# Side-chain replacements in an antibody Fv against an acyl carrier protein

The target is an acyl carrier protein from Sandarakinorhabdus: MTLIDQIRDVFLTELGIPEEEFAPTLAYGAIPEWDSASHMVIVTALEERFGIMFESDELVELSTVARIEEALKAKGVEDGGAA

The starting Fv, numbered sequentially along its heavy (H:) and light (L:) chains, is: VH: DVQLQESGPSLVKPSQTLSLTCSVTGDSITNGDWSWIRKFPGNRLEYMGFVLFMDLTYYNPSLKSRISITRDTSKNQYYLDLNSVTTEDTATYYCANFLLDYWGQGTLVTVSA VL: DIVLTQSPATLSVTPGNSVSLSCRASQSIDVALHWYQQKSHESPRLLIKYASERVSGIPSRFSGSGSGTDFTLSINSVETEDFGMYFCQQDKTSNRTFGGGTKLEIK

Structure prediction before any mutation:
């Protein structure tokens, strides 16, 4: 699975949204399912799935799916594999 | 409908702190997350920063030593503090939601002796 | 900073004609580009998000295109209510930046 596919799994599972609502452009606050509470659920799920931890100053940058993918790559998570 | 209203002084002296309030009323949009933007004379827009739920903030690097964006969730209000202003901080100040698809009416702040 | 360069600075058009407004980014921003209209004494109004997604309630004569560094806002058959300022804004990074604007005015 690609990195974006794995991010999709986390979003679909934790937010309970249909697949068509997921896109790299999906943003925090753009749908009711992605709010401040579910944001922290998403962050925790990503940390667990990839075996990484986000610093508190990184949390503010995780505002779109595309930015999340970039942040995971910056922590060494690569396409095609789970952490 | 969500309504945003900026309030605060229209005139501030150089070296003082510019303090503005954004009041949000109407139906909840499930986020208390705000941006501040300003428009200078000559139509230049500058994104100043945002505050998210849990007080996570981002500030424009050009302002980072002078700006503070805070909130009081009990009042449904968000605040801009800009320290050490100069005449170059004269602008119309807008509050807006995080996604910038809903904006207040704007308030002109003039910095002049 | 990601610099957005809008051209032309001023565009004069007779109502009924079509126009295109350009926004060029100093580096790739993929499709993270939004377009705003601002008429005199009004707040900015979001027209197009993510390069090509028209916001609900925006007339179909507005459309956006482009990706990477080159973006276009098109207005087919300009109406008198369309005159005003148009800004592009990038959302690729948290350091969001705006273009310098294009003034659309009546000829």
């Amino acid at each position: 699975m690609t990195l974006i596919d794995q991010i999709r799994d986390v979003f679909l599972t934790e937010l309970g949204i249909p697949e068509e609502e997921f896109a790299p452009t999906l943003a925090y606050g753009a749908i009711p399912e992605w709010d401040s509470a579910s944001h922290m659920v998403i962050v925790t799920a990503l940390e667990e799935r990839f075996g990484i931890m986000f610093e508190s100053d990184e949390l503010v940058e995780l505002s779109t799916v595309a930015r999340i993918e970039e942040a995971l790559k910056a922590k060494g998570v690569e396409d095609g594999g789970a952490a | 409908d969500v309504q945003l209203q900026e309030s605060g002084p229209s005139l501030v002296k150089p070296s003082q702190t510019l303090s503005l309030t954004c009041s949000v009323t109407g139906d909840s949009i499930t986020n208390g997350d705000w941006s501040w933007i300003r428009k200078f004379p000559g139509n230049r827009l500058e994104y100043m920063g945002f505050v998210l739920f849990m007080d996570l903030t981002y500030y424009n690097p050009s302002l980072k030593s002078r700006i503070s964006i805070t909130r009081d969730t009990s009042k449904n209000q968000y605040y801009l503090d800009l320290n050490s202003v100069t005449t170059e901080d004269t602008a119309t100040y807008y509050c807006a939601n995080f996604l910038l698809d809903y904006w207040g009416q704007g308030t002109l702040v003039t910095v002049s002796a | 900073d990601i610099v957005l360069t809008q051209s032309p600075a001023t565009l004069s058009v007779t109502p009924g004609n079509s126009v295109s407004l350009s926004c060029r980014a100093s580096q790739s921003i993929d499709v993270a580009l939004h377009w705003y209209q601002q008429k005199s004494h009004e707040s900015p109004r979001l027209l197009i998000k993510y390069a090509s997604e028209r916001v609900s309630g925006i007339p179909s004569r507005f459309s956006g295109s482009g990706s990477g560094t080159d973006f276009t806002l098109s207005i087919n058959s300009v109406e008198t209510e369309d005159f005003g300022m148009y800004f592009c804004q990038q959302d690729k990074t948290s350091n969001r930046t705006f273009g310098g604007g294009t003034k659309l005015e009546i000829k």

All structures and binding effects described here are predicted by computation, and none comes from experiment.

(1) The first step combines H:F50M, H:Y58V, L:Y50F and L:S94I. Among target residues, written without a prefix, Val60 lies against H:Phe50, and H:Tyr58 grazes Val60 and Glu61. L:Tyr50 rests on Thr25 and hydrogen-bonds to its backbone, while L:Ser94 hydrogen-bonds to Glu61 and Arg67. The set is predicted to impair binding, so the starting design remains the parent. No reliable pose emerges, although the removal of hydrogen-bonding hydroxyls from the light chain is a plausible cause.

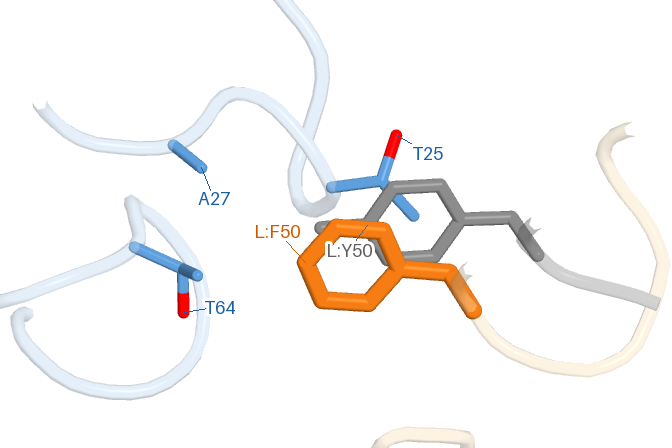
L:Y50F is shown near Thr25, Ala27 and Thr64, with the old side chain in gray, the new one in orange and target residues in blue. Dashes in these pictures mark polar contacts in a single prediction; the text goes by what most predictions agree on, which may be fewer bonds.

(2) Next come H:I29S, H:L52F and L:E53Q. H:Ile29 has no persistent target contact, H:Leu52 only brushes Tyr28 and Val60, and L:Glu53 just reaches Thr25. The result is a large predicted gain, and this design becomes the parent. H:Phe52 packs against Tyr28 and Val60, L:Gln53 hydrogen-bonds to Thr25, and H:Leu99 gains contact with Gly29, while H:Ser29 stays off the target. The ring probably fills space that leucine left open, and the amide removes a negative charge near an acidic protein, but their contributions cannot be separated.

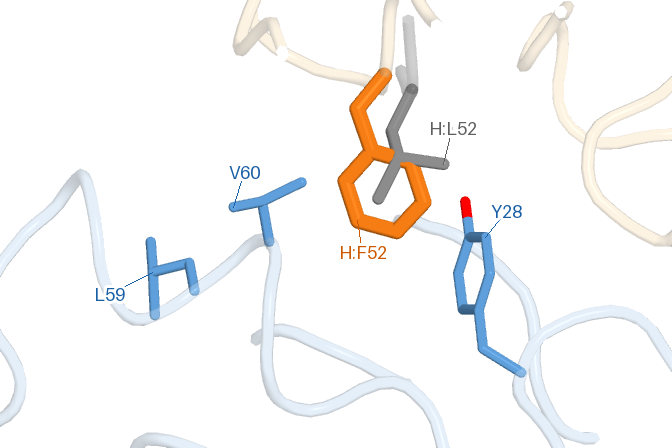
H:L52F is shown with Tyr28, Leu59 and Val60.

(3) L:S94N alone replaces a CDR-L3 serine that, in the current parent, hydrogen-bonds only to Glu61. It is computed to be favorable and is carried forward. L:Asn94 hydrogen-bonds to Glu61, Arg67 and the Val60 backbone, although L:Asp91 loses its salt bridge with Arg67. A neutral amide both donates and accepts hydrogen bonds, which likely suits a site between opposite charges.

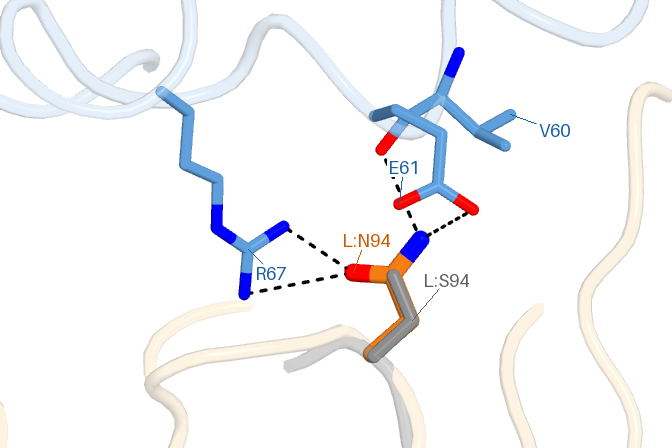
L:S94N is shown with Val60, Glu61 and Arg67.

(4) This step makes H:F52W, H:F98R, L:V31Y and L:Y50H. H:Phe52 contacts Tyr28 and Val60, H:Phe98 lies against Tyr28 and Ser63, and Thr25 touches L:Tyr50 and, faintly, L:Val31. Together they are predicted to destabilize the complex greatly and are dropped. H:Trp52 extends to His39 and Ser63, but H:Arg98 retains only Tyr28, which loses its hydrogen bond with H:Asp33 and its packing with H:Phe53. L:His50 keeps Thr25, whereas L:Tyr31 has no lasting partner. Added bulk and charge may disturb the cluster around Tyr28.

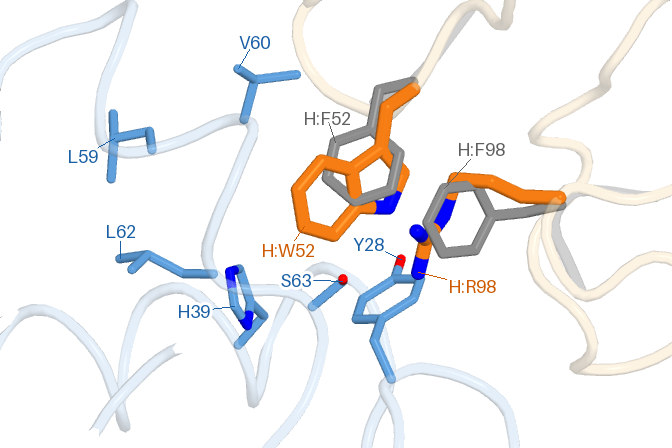
H:F52W and H:F98R are shown with Tyr28, His39, Val60 and Ser63.

(5) H:D33L, H:F53W and L:T93W enter together. H:Asp33 touches and hydrogen-bonds to Tyr28, H:Phe53 spans Tyr28, Ser36, His39 and Met40, and the L:Thr93 backbone bonds to Arg67. A predicted loss follows, leaving the parent in place. H:Leu33 touches Tyr28 without hydrogen bonding, H:Trp53 keeps only Ser36 and Met40, and H:Phe98 releases Tyr28. L:Trp93 spreads over Glu61, Arg67 and Glu70, and its neighbors gain backbone bonds, but this apparently fails to offset the looser hold on Tyr28.

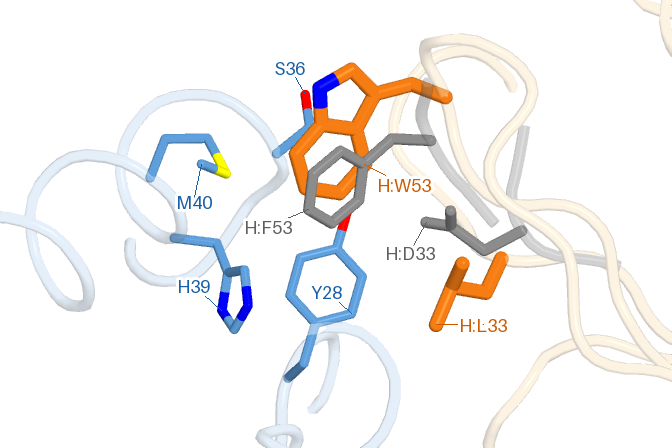
H:F53W and H:D33L are shown with Tyr28, Ser36, His39 and Met40.

(6) L:T93W returns with H:L56H, L:Y50H and L:Q53S. In the parent, L:Thr93 bonds to Arg67 through its backbone, H:Leu56 covers Leu59 and Val60, and Thr25 meets L:Tyr50 and hydrogen-bonds to L:Gln53. The combination is computed to be unfavorable and is set aside. L:Trp93 makes the same broad contacts as before and L:His50 stays on Thr25, but H:His56 gives up Leu59 and L:Ser53 loses Thr25. Histidine may be too polar for the hydrophobic patch, and serine too short to replace glutamine.

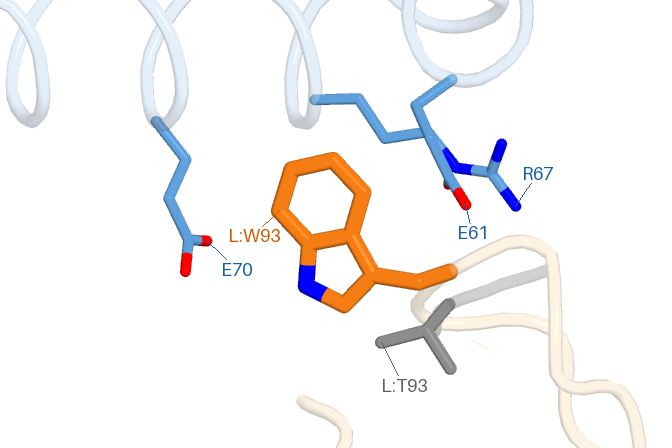
L:T93W is shown with Glu61, Arg67 and Glu70.

(7) The replacements are H:F52M, L:V31H, L:T93E and L:N94D. They alter the ring against Tyr28 and Val60, the valine grazing Thr25, the threonine backbone-bonded to Arg67, and the asparagine linking Val60, Glu61 and Arg67. Binding is predicted to be severely impaired, and the parent stands. H:Met52 and L:Glu93 preserve their predecessors' contacts, while L:His31 makes none that persists. L:Asp94 forms a salt bridge with Arg67 but loses Val60 and Glu61, probably because a carboxylate cannot donate hydrogen bonds and is repelled by glutamate.

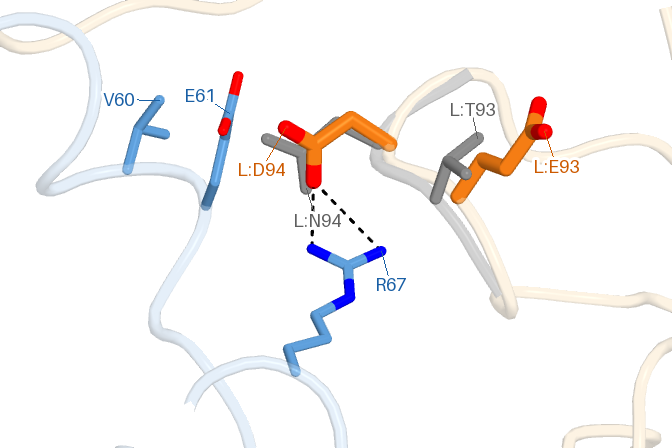
L:N94D and L:T93E are shown with Val60, Glu61 and Arg67.

(8) L:N94D is now paired with H:F52H and H:M54I. Besides the asparagine bonded to Val60, Glu61 and Arg67, these replace the phenylalanine on Tyr28 and Val60 and a methionine that skims Met40. The predicted loss is large, and nothing is retained. The pose is too uncertain to assign contacts. Aspartate at L:94 is shared with the previous step, but so is the removal of H:Phe52, and either could be responsible.

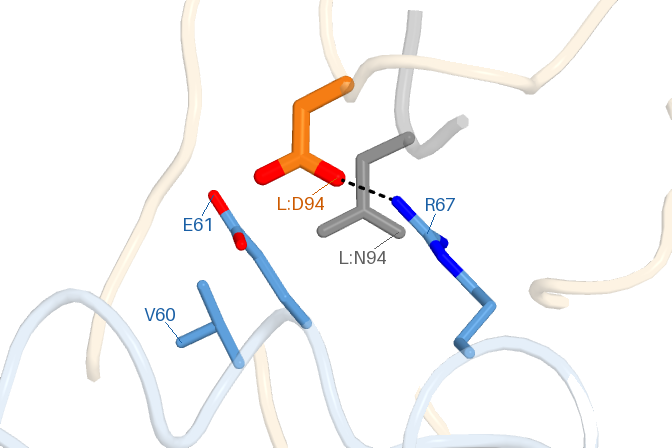
L:N94D is shown with Val60, Glu61 and Arg67.

(9) H:M54L by itself changes the CDR-H2 methionine that lightly touches Met40. Predicted binding is essentially unchanged, so the parent keeps methionine. H:Leu54 has no sustained contact with the target, suggesting that the original touch contributes little in this parent.

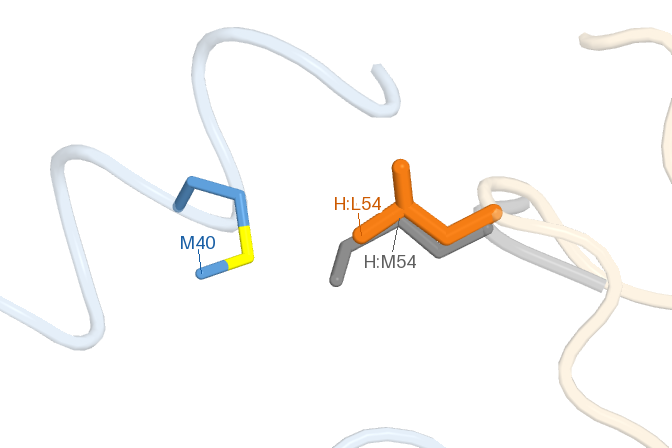
H:M54L is shown with Met40.

(10) This step applies H:S29A, L:D30G and L:N94S. H:Ser29 is off the interface, L:Asp30 sits near the like-charged Glu70, and L:Asn94 bonds to Val60, Glu61 and Arg67. The set is predicted to destabilize the complex and is discarded. Neither H:Ala29 nor L:Gly30 engages the target, and L:Ser94 holds only Glu61, while the salt bridge from L:Asp91 to Arg67 returns. This mirrors step 3, so losing the amide probably outweighs any relief of repulsion at Glu70.

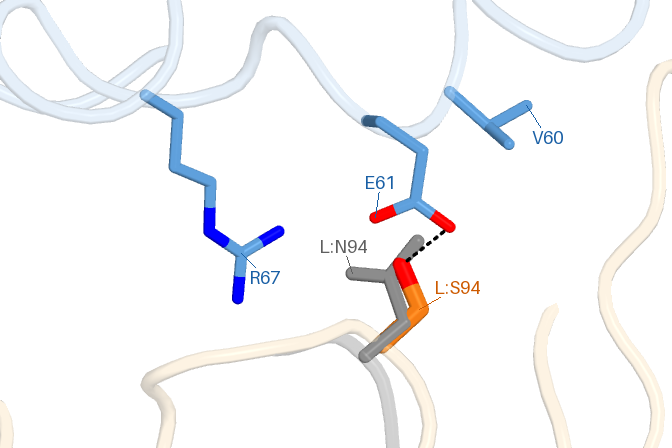
L:N94S is shown with Val60, Glu61 and Arg67.

(11) H:L56V, L:T93D and L:N94Y replace the leucine on Leu59 and Val60, the threonine backbone-bonded to Arg67, and the asparagine bridging Val60, Glu61 and Arg67. They are computed to be strongly unfavorable and go no further. The shorter H:Val56 misses Leu59, and L:Asp93 loses the backbone bond. L:Tyr94 hydrogen-bonds to Ser63 and the Val60 backbone but merely leans on Glu61 and Arg67. Packing against these charged residues seems a poor substitute for hydrogen bonding, though all three replacements may contribute.

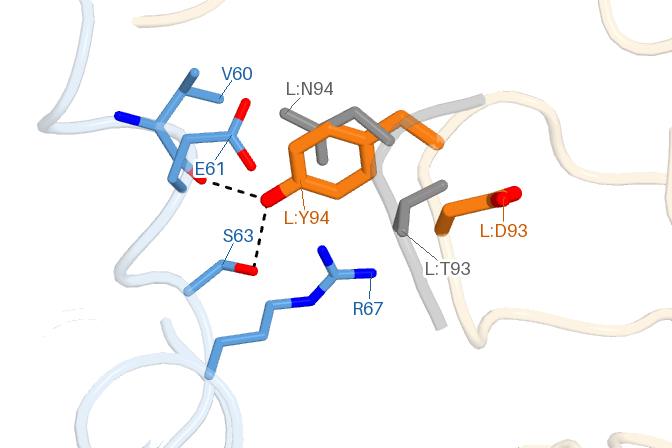
L:N94Y and L:T93D are shown with Val60, Glu61, Ser63 and Arg67.

(12) The single replacement L:K92D reverses the charge of a lysine that forms a salt bridge with Glu70. It brings a large predicted loss, and lysine stays. L:Asp92 places a negative charge beside Glu70, L:Asp30 is no longer near that glutamate, and the backbones of L:Asp91 and L:Thr93 lose their bonds to Arg67. Repulsion likely pushes this part of CDR-L3 away from the target helix, extending the cost beyond the salt bridge.

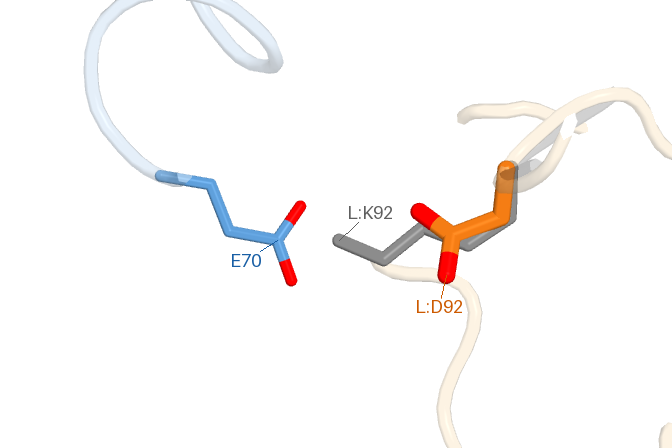
L:K92D is shown with Glu70.

(13) H:W34L shrinks a CDR-H1 residue that has no regular contact with the target. The replacement is computed to be about neutral, and the parent is unchanged. H:Leu34 also stays clear of the target, but H:Asp33 lets go of Tyr28 while the H:Asn31 backbone gains a hydrogen bond to it. One interaction may compensate for the other.

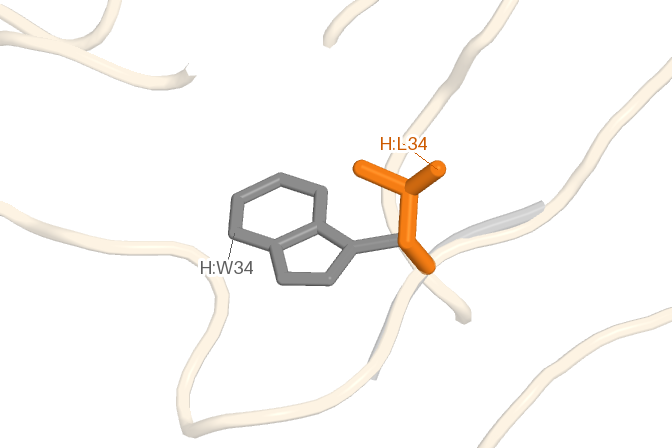
H:W34L is shown with no target residue close enough to draw.

(14) H:D33A, L:V31L, L:Y50Q and L:K92R are made together. H:Asp33 hydrogen-bonds to Tyr28, L:Val31 and L:Tyr50 flank Thr25, and L:Lys92 pairs with Glu70. The step is predicted to impair binding and is not adopted. L:Leu31 and L:Gln50 both contact Thr25, and the H:Asn31 backbone bonds to Tyr28 as H:Ala33 nearly loses it. L:Arg92 keeps the Glu70 salt bridge but approaches Arg67, whose bonds to the L:Asp91 and L:Thr93 backbones disappear. Repulsion between the arginines is a possible explanation.

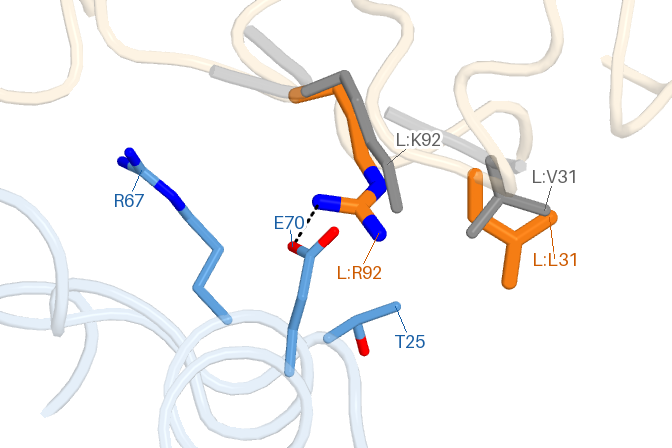
L:K92R and L:V31L are shown with Thr25, Arg67 and Glu70.

(15) H:W34L reappears alongside H:F50L, H:Y58F and L:S52N. Of the old residues, only H:Phe50 consistently touches the target, at Val60. The set is predicted to improve binding and becomes the parent. H:Leu50 grazes Val60 and H:Phe58 grazes Glu61, while H:Leu34 and L:Asn52 remain uninvolved. Elsewhere, H:Phe52 gains His39, H:Met54 settles against Met40, and H:Leu56 exchanges Val60 for Ser56. The benefit thus appears indirect, perhaps because smaller side chains let CDR-H2 reseat, but no single replacement can be credited.

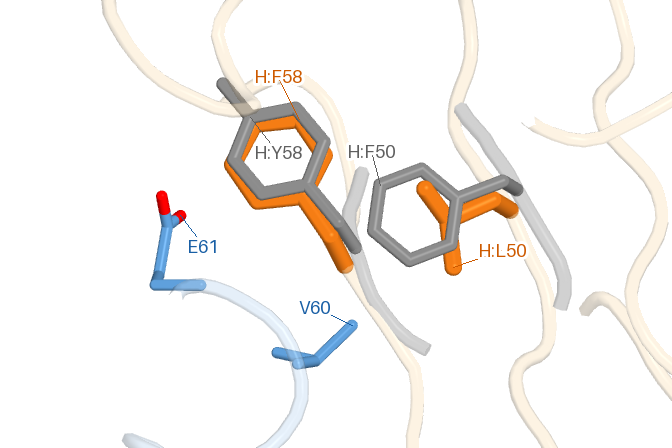
H:F50L and H:Y58F are shown with Val60 and Glu61.

(16) The next set is H:L56W, H:L99F, L:Q53T and L:D91W. H:Leu56 lies against Ser56 and Leu59, H:Leu99 against Gly29 and Ala30, and L:Gln53 hydrogen-bonds to Thr25. In this parent, L:Asp91 holds Arg67 by both a backbone bond and a salt bridge. A severe destabilization of the complex is predicted, and the set is dropped. No dependable pose is obtained, so crowding by the new rings and loss of the salt bridge remain conjectures.

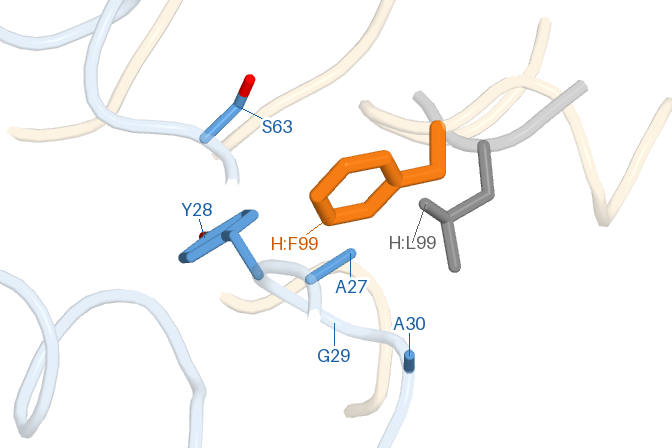
H:L99F is shown with Ala27, Tyr28, Gly29, Ala30 and Ser63.

(17) This step introduces H:N31E, L:Y50H, L:D91Q and L:T93D. H:Asn31 touches Tyr28 and Asp35 and hydrogen-bonds to the Ser36 backbone, L:Tyr50 rests on Thr25, and L:Asp91 and L:Thr93 hold Arg67. The outcome is computed to be highly unfavorable, so the parent is kept. H:Glu31 trades the old contacts for a like-charge approach to Asp35, and L:Gln91 and L:Asp93 largely release Arg67. L:His50 still touches Thr25, but L:Gln53 loses its bond there, and CDR-H2 sheds the contacts gained with His39 and Met40. Repulsion and the weakened hold on Arg67 probably both contribute.

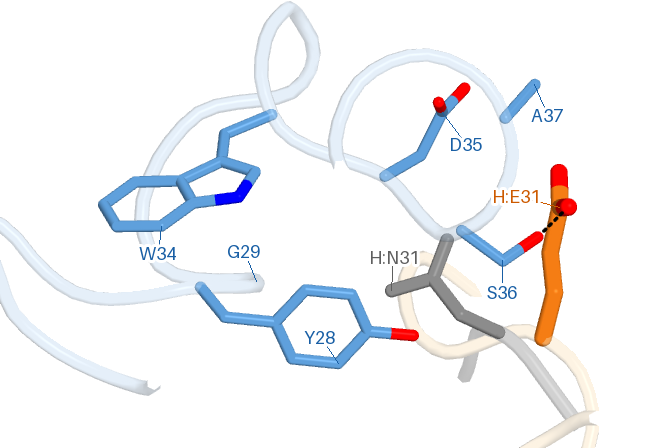
H:N31E is shown with Tyr28, Asp35 and Ser36.

(18) H:F52M, H:F53Q and H:M54V alter consecutive CDR-H2 residues. H:Phe52 contacts Tyr28, His39 and Val60, H:Phe53 covers Tyr28, Ser36, His39 and Met40, and H:Met54 meets Met40. A large predicted loss leaves the parent as it is. H:Met52 keeps the same partners, but H:Gln53 retains only Ser36 and H:Val54 loses Met40. The L:Asp91 salt bridge also disappears. New backbone bonds from H:Asn31 to Tyr28 and Ser36 apparently cannot replace the broad aromatic packing.

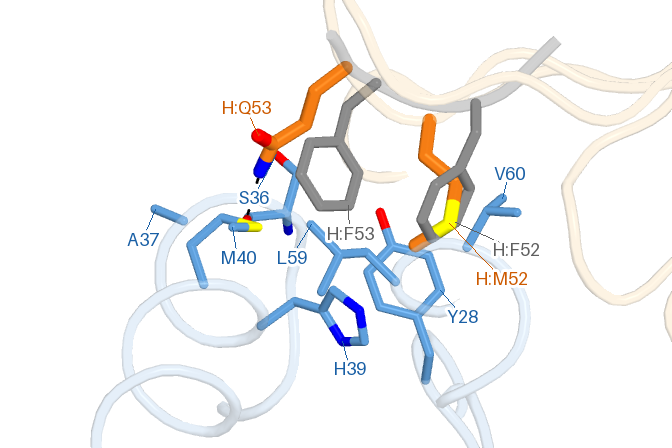
H:F52M and H:F53Q are shown with Tyr28, Ser36, His39, Met40 and Val60.

The best design overall is that of step 15, which carries H:I29S, H:W34L, H:F50L, H:L52F, H:Y58F, L:S52N, L:E53Q and L:S94N. Its interface is modelled with confidence, and it is predicted to bind far better than the starting Fv.

Its sequence is: VH: DVQLQESGPSLVKPSQTLSLTCSVTGDSSTNGDLSWIRKFPGNRLEYMGLVFFMDLTFYNPSLKSRISITRDTSKNQYYLDLNSVTTEDTATYYCANFLLDYWGQGTLVTVSA VL: DIVLTQSPATLSVTPGNSVSLSCRASQSIDVALHWYQQKSHESPRLLIKYANQRVSGIPSRFSGSGSGTDFTLSINSVETEDFGMYFCQQDKTNNRTFGGGTKLEIK

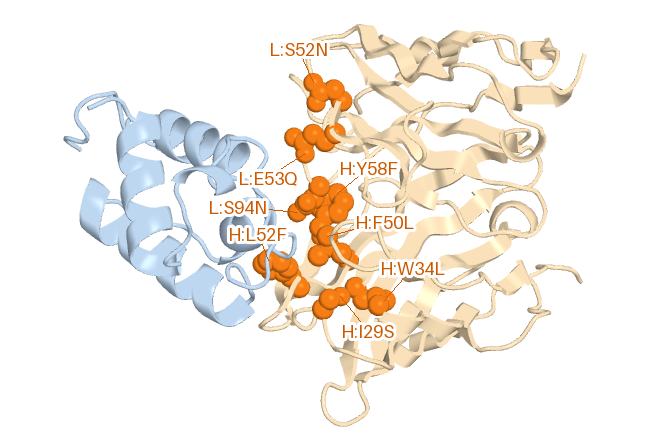
The final complex is shown with the target in pale blue, the binder in pale orange and side chains that differ from the start as orange spheres.

The predictions favor a binder that combines aromatic packing with well-matched polar groups. Around Tyr28, His39, Met40 and Val60, they favor phenylalanine at H:52, H:53 and H:98, supported by leucines at H:56 against Leu59 and at H:99 against Gly29 and Ala30. H:Asn31 and H:Asp33 add hydrogen bonds, while L:Tyr50 and L:Gln53 hold Thr25. Most of these preferences rest on combined replacements and are therefore tentative.

The clearest evidence concerns CDR-L3. The predictions favor asparagine at L:94, between Glu61 and Arg67, and lysine at L:92, opposite Glu70, with L:Asp91 and L:Thr93 securing Arg67. They argue against an acid at L:92 and, less directly, against acids at H:31, L:93 and L:94, arginine at L:92, and tryptophan at the contact positions tried. On this acidic surface, a new salt bridge or a broader contact is not expected to help if it displaces existing hydrogen bonds or loosens the packing around Tyr28.